Side-chain edits in a nanobody designed against BamD

The target was the outer membrane protein assembly factor BamD from Cytophagales, with the sequence: MMALFISSCSNFKKIEKNEDWRVKYEAALNYYNKKDYYRAAILFEQIRPIVRGLPEGEKVEFYLAYCQYNERTYLLASNQFRVL

The starting nanobody, numbered sequentially rather than by an antibody scheme, was: DVQLQESGGGSVQAGGSLTLSCTASGLVSRIEFMGWYRQAPGKERELIATINDGGVKTYKDSVQGRFIITRDNTGDNTKSTVTLQMNRLKPEDTAVYYCNTLGRGSRDLTWGQGTRVTVSS

In silico complex, binder last:
């Protein structure tokens, strides 16, 4: 049952290498919708300087802010000083 | 799909406070985020505060602890109001402030008309 999902990590690396910001933007939204805020944030950060001044750039700022919030919350939950 | 009405703004001395308000009407049930951008003279626009449909608030570091975003969904399902309480204002907070809404599914980023805030030293 496990072997078929190994391609998820391989697919992410292929997306990271893609130079088309539109491919990265759509993949980032898909990761965001699946609550994979870590991968979504990586892709949104990569395209952020490219889409600056475009409508997508303004949307990215909202999504990225929420991704970063969730990453901080995850770190706080795993850090006993803060969770306790 | 969403119309925005902004209010607040104006001039204040450094150290003062202002409250901005923004009411969204129309398809407000589809709003995922409400928030505030600002644009200072000669600078790029920056997103400084957001609140999502679950009440999660985010702030840019430069306003964290000074600005408070709140969202009030009154009993009328056709309107949603967001406010930005701006405390301990500094001259570098001088900008045009824009209310924004972003719909679910990466739809409809809506901008307000902008509200000028001037902070004198």
């Amino acid at each position: 049952m496990m072997a078929l999902f190994i391609s998820s990590c391989s697919n992410f690396k292929k997306i990271e290498k893609n130079e088309d910001w539109r491919v990265k933007y759509e993949a980032a939204l898909n990761y965001y919708n699946k609550k994979d805020y870590y991968r979504a944030a990586i892709l949104f950060e990569q395209i952020r300087p490219i889409v600056r001044g475009l409508p997508e750039g303004e949307k990215v700022e909202f999504y990225l802010a929420y991704c970063q919030y969730n990453e901080r919350t995850y770190l706080l939950a795993s850090n006993q000083f803060r969770v306790l | 799909d969403v119309q925005l009405q902004e209010s607040g703004g104006g001039s204040v001395q450094a150290g003062g406070s202002l409250t901005l308000s923004c009411t969204a009407s129309g398809l407000v049930s589809r709003i995922e985020f409400m928030g505030w951008y600002r644009q200072a003279p000669g600078k790029e626009r920056e997103l400084i505060a957001t609140i999502n449909d679950g009440g999660v608030k985010t702030y840019k570091d430069s306003v964290q602890g000074r600005f408070i975003i709140t969202r009030d969904n009154t009993g009328d399902n056709t309107k949603s109001t967001v406010t930005l309480q701006m405390n301990r204002l500094k001259p570098e907070d001088t900008a045009v402030y824009y209310c924004n809404t972003l719909g679910r599914g990466s739809r409809d980023l809506t901008w307000g008309q902008g509200t000028r805030v001037t902070v004198s030293s």

All structures and binding effects reported here were computed, and none was measured.

1. According to the structural model, N100Y greatly decreased binding. The binder's N100, in CDR3, had packed against target F62, whereas the variant could not be placed on the target with confidence. Several binder side chains surrounded F62, which probably left too little room for a tyrosine ring.

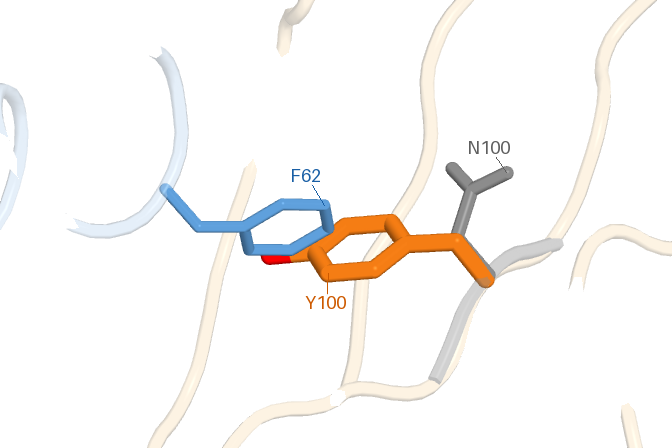
N100Y beside target F62, overlaid on the earlier pose, with the old side chain gray, the new one orange and the target blue. Dashes in these pictures mark polar contacts in a single prediction; some don't hold up in repeat predictions, and the text doesn't count them.

2. N52D, placed in the best design so far, shifted predicted binding very unfavorably. This CDR2 asparagine had only grazed target Y66, and no reliable pose was found with aspartate. The edit added a negative charge at almost constant size, but so faint a contact did not explain the loss.

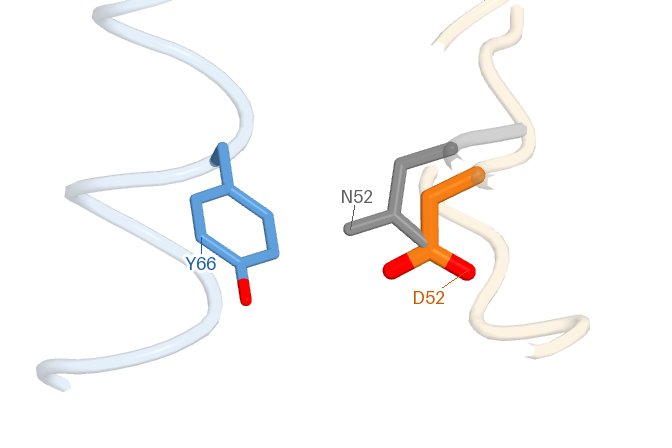
N52D near target Y66, overlaid on the earlier pose.

3. T58A and S106Q together rendered the binder much less potent in prediction, leaving its pose uncertain. In CDR2, T58 had rested on target A65 and Y69. In CDR3, S106 had hydrogen-bonded to target Y25, packed against L29 and Y63, and made backbone hydrogen bonds to K59 and Y63. Either reduced packing by alanine or crowding by glutamine could have been responsible.

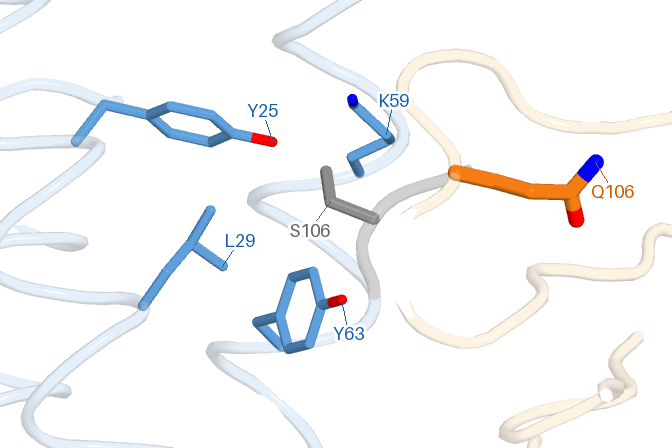
S106Q with target Y25, L29, K59 and Y63.

4. In the model, G105P sharply decreased binding. The CDR3 glycine had made only marginal contact with target Y63, and the variant had no dependable pose. Proline restricts the backbone and lacks an amide hydrogen, so it may have distorted the loop presenting the neighboring S106.

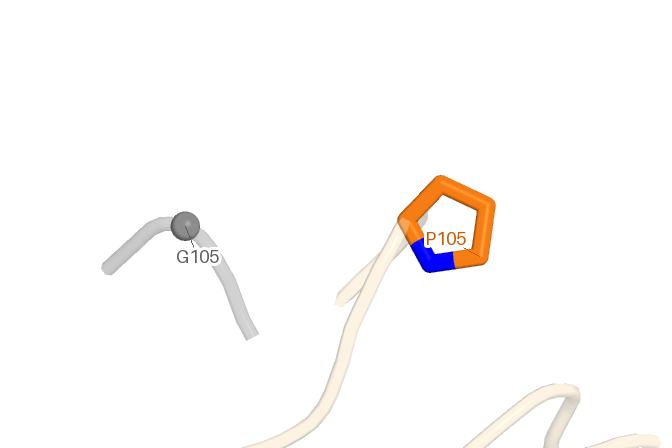
G105P overlaid on the earlier pose, with no target residue near enough to draw.

5. Introducing L102N with S106Y moved predicted binding strongly for the worse, and the complex became uncertain. The CDR3 leucine had lain against target K59, F62 and Y63, a largely nonpolar surface probably ill suited to a polar amide. Tyrosine also added bulk where S106 had fitted closely, so this variant could not separate the two effects.

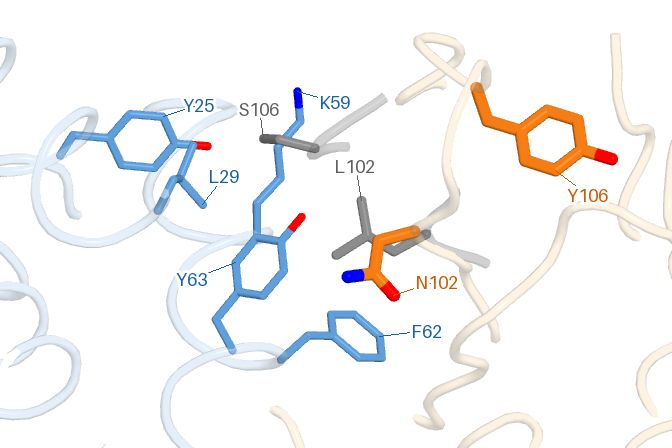
L102N and S106Y overlaid on the earlier pose, with target Y25, L29, K59, F62 and Y63.

6. F33Y and G35P, both in CDR1, made the binder far less potent by prediction, with no trustworthy pose. F33 had packed among target F62, Y63 and Y66, while G35 had brushed F62. The added hydroxyl may have been awkward in that aromatic cluster, or proline may have disturbed the binder's underlying strand.

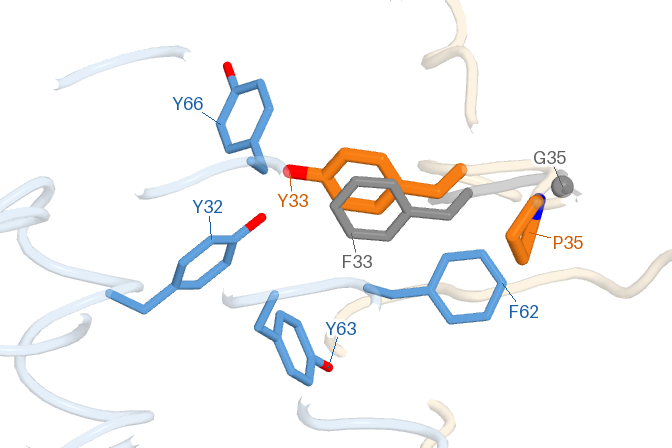
F33Y and G35P overlaid on the earlier pose, with target Y32, F62, Y63 and Y66.

7. The model indicated that N52S greatly decreased binding. The asparagine's light contact with target Y66 gave way to an uncertain pose. Serine is small and uncharged, so neither crowding nor charge offered an obvious explanation.

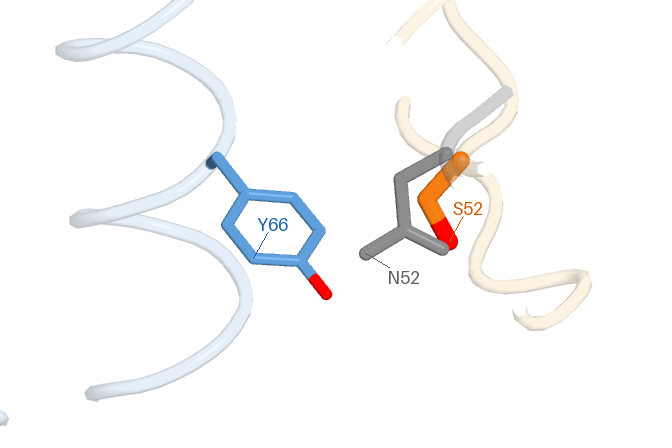
N52S near target Y66.

8. Combining N52Q and N100P shifted computed binding very unfavorably, and no pose was convincing. Glutamine lengthened the side chain that had grazed target Y66, while proline replaced one that had packed on target F62. Proline could have disrupted backbone hydrogen bonding at the base of CDR3, although neither edit was tested alone.

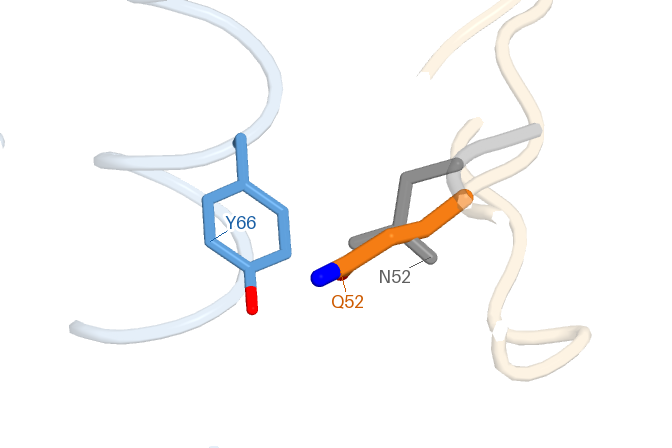
N52Q near target Y66, overlaid on the earlier pose.

9. G35R rendered the modelled binder much less potent. The glycine had just reached target F62, and the variant could not be positioned reliably. Although target E58 and E61 lay nearby, a long, charged side chain probably could not fit where glycine had left space for the F62 ring.

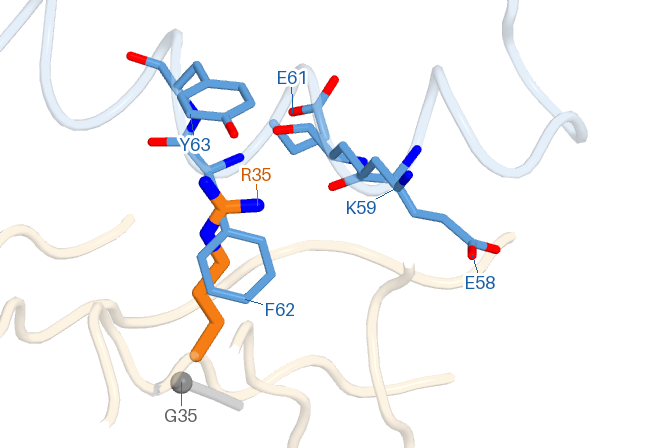
G35R overlaid on the earlier pose, with target E58, K59, E61, F62 and Y63.

10. According to the model, G103E increased binding, and this variant became the best design so far. The CDR3 glycine had skimmed target Y63, whereas the glutamate made no persistent target contact. Elsewhere, binder R107 gained a backbone hydrogen bond to target K59. Binder S106 lost its hydrogen bond to Y25 and its packing on L29, and framework Y37 stopped packing on target E58. The benefit was therefore probably indirect, perhaps arising from a resettled loop.

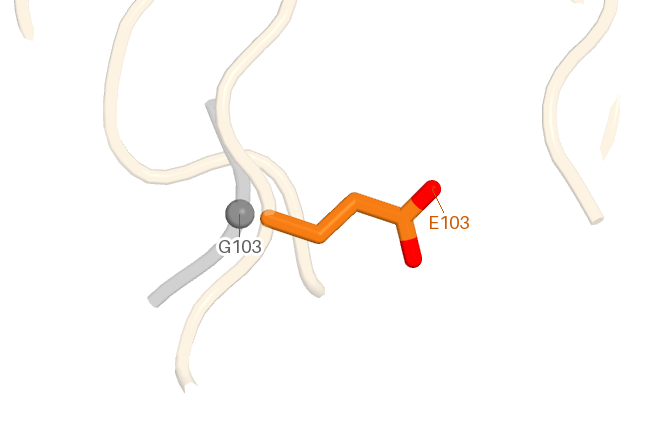
G103E, with no target residue near enough to draw.

11. E32Q and V56P, added to the design carrying G103E, shifted predicted binding strongly downward and left the pose unresolved. The binder's E32, in CDR1, had hydrogen-bonded to the target's Y32, and V56, in CDR2, had packed on target Y66 and Y69. A neutral amide may have weakened the hydrogen bond, or proline may have bent CDR2 away from the tyrosines.

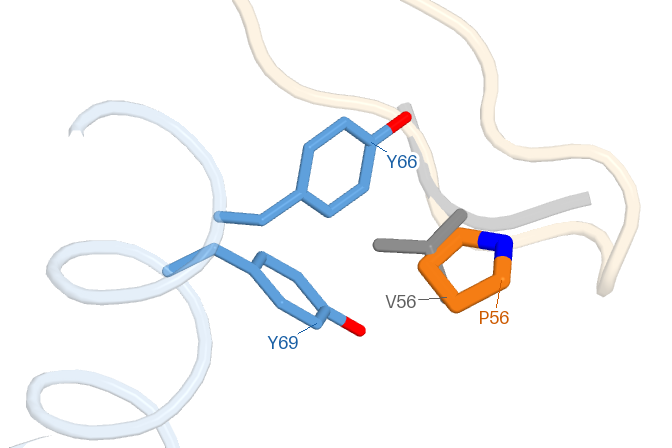
V56P with target Y66 and Y69.

12. R104K left the binder about as potent as before in prediction, and it was not retained. Neither arginine nor lysine at this CDR3 position contacted the target consistently. An exchange that preserved positive charge away from the contact surface presumably disturbed little.

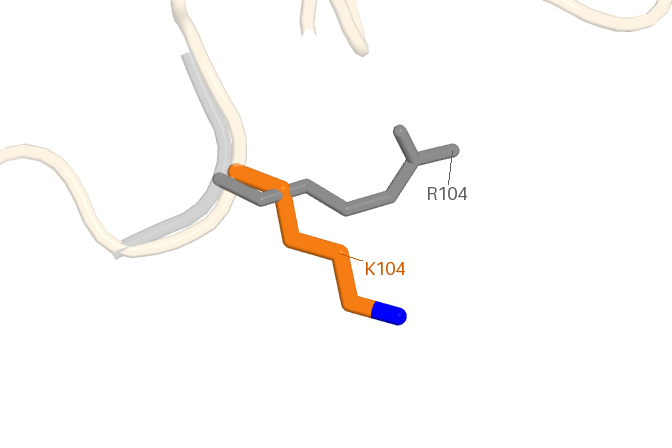
R104K, with no target residue near enough to draw.

13. In the structural model, S106Y alone greatly decreased binding. In the best design so far, S106 made a backbone hydrogen bond to target K59, but the variant had no credible pose. Since tyrosine has the same backbone groups, its bulk may instead have unsettled the loop.

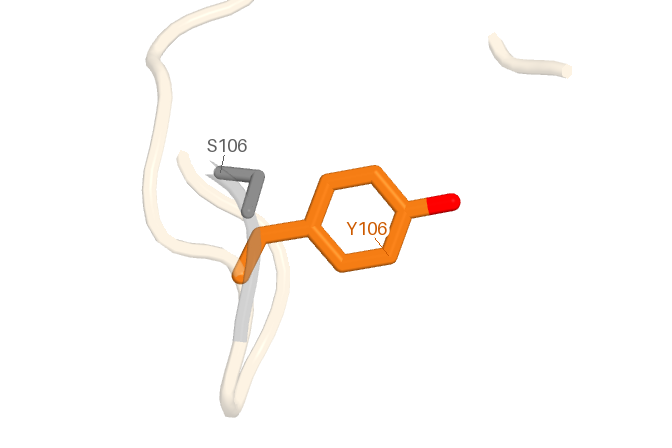
S106Y, with no target residue near enough to draw.

14. N52S, now placed alongside G103E, shifted predicted binding very unfavorably. As in variant 7, replacing the asparagine that grazed target Y66 left the pose in doubt, and the contacts again gave no clear reason.

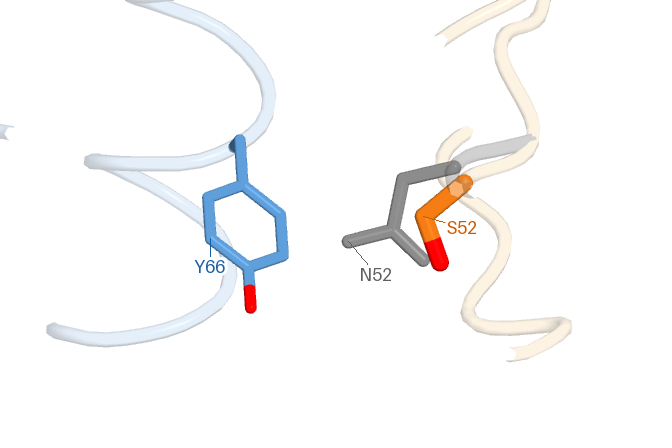
N52S near target Y66, overlaid on the earlier pose.

15. T50R with S106T rendered the binder far less potent in the calculation, with no reliable placement. T50, in CDR2, had packed on target F62, and S106 had bonded through its backbone to target K59. Arginine crowding the target helix seemed the likelier cause, since threonine added only a methyl group, but the edits were not separated.

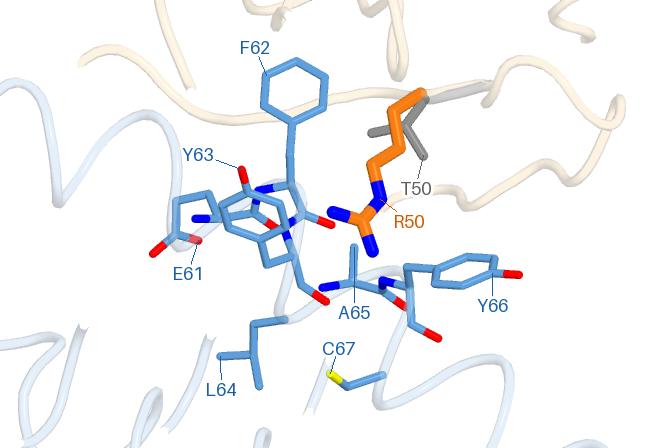
T50R overlaid on the earlier pose, with target residues E61 to C67.

16. The model predicted that N52S with S106T increased binding, and both joined G103E in the best design so far. S52 packed on target Y66, which asparagine had only grazed, while T106 gave up the backbone bond to K59 and made no lasting target contact. Binder R107 gained packing on target L29, and Y37 recovered its packing on target E58. Because N52S alone had been strongly unfavorable and S106T was never tested alone, the gain could be assigned only to the pair, which may have let both loops settle differently.

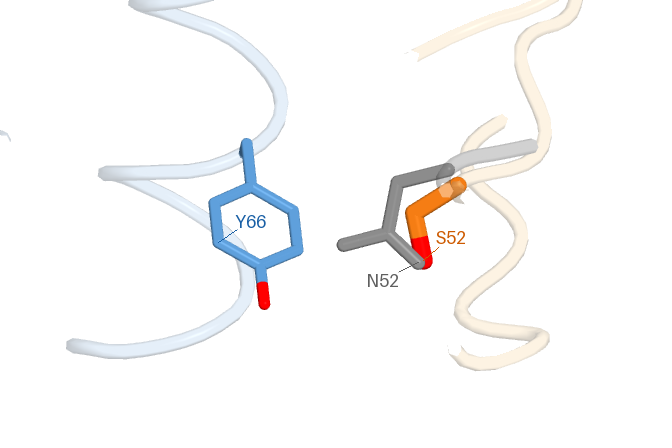
N52S with target Y66.

17. L102I, placed in this triple mutant, moved computed binding sharply for the worse. Leucine had packed on target K59, F62 and Y63, whereas isoleucine yielded no secure pose. The two are alike in size and hydrophobicity, which suggested that the position of the branch mattered.

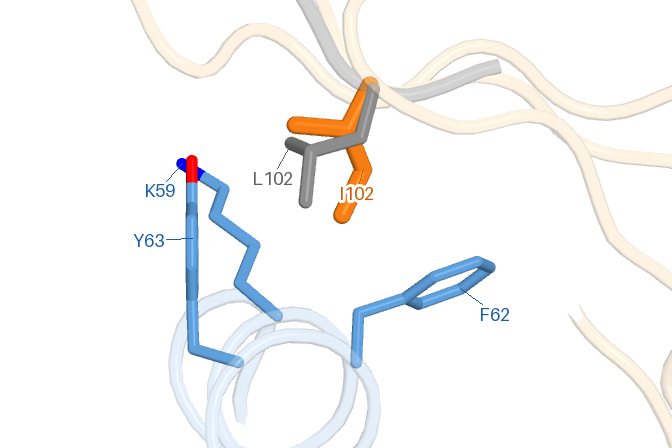
L102I with target K59, F62 and Y63.

18. L102F made the predicted binder much less potent, and its pose was uncertain. A rigid, larger ring probably could not reproduce leucine's fit against target K59, F62 and Y63. Together with the isoleucine variant, this implied a requirement for shape as well as nonpolar character.

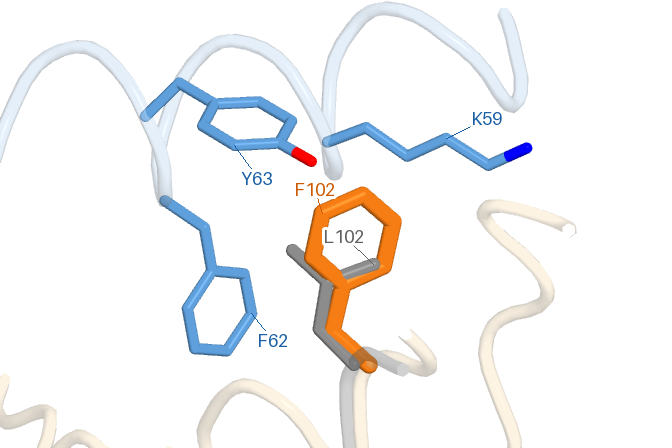
L102F with target K59, F62 and Y63.

The best design overall was variant 16, carrying N52S, G103E and S106T. It was predicted to bind far better than the starting nanobody, through a confidently modelled interface, and its sequence was: DVQLQESGGGSVQAGGSLTLSCTASGLVSRIEFMGWYRQAPGKERELIATISDGGVKTYKDSVQGRFIITRDNTGDNTKSTVTLQMNRLKPEDTAVYYCNTLERGTRDLTWGQGTRVTVSS

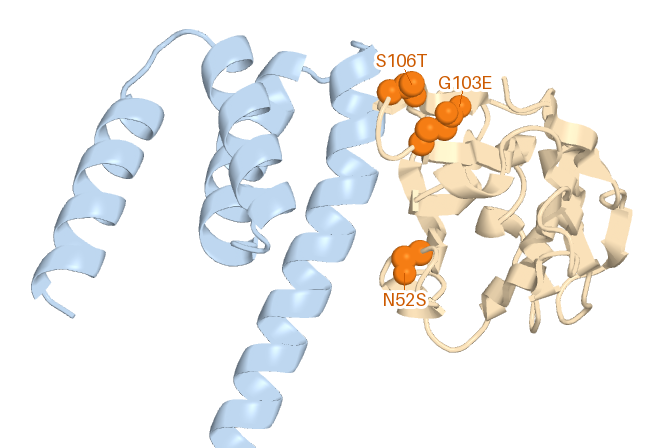
The final complex, with the target pale blue, the binder pale orange and the side chains that differ from the start as orange spheres.

The predictions favored a close-fitting cover for the target's helical aromatic patch of F62, Y63 and Y66. Binder F33, Y37, L47, L102 and L109 supplied aromatic and aliphatic packing around F62, with compact side chains at T50 and N100 and none at G35. Small residues at S52, V56 and T58 extended the cover over target Y66, Y69 and A65. Polar and charged partners lined the edges: binder E32 hydrogen-bonded to target Y32, framework E44 paired with target R52, and framework Y37, R45 and W111 engaged target E58. Binder R107 packed on target L29 and bonded through its backbone to K59. Most of these residues were never varied alone, so their roles were inferred from the modelled contacts.

The predictions also favored glutamate at binder position 103 and serine at 52 when paired with threonine at 106, while 104 accepted arginine or lysine. They argued against large side chains at 35, 100 and 106, probably also at 50, and against aspartate at 52 or replacing leucine at 102. Every variant containing a new proline was strongly disfavored, although only G105P isolated that change.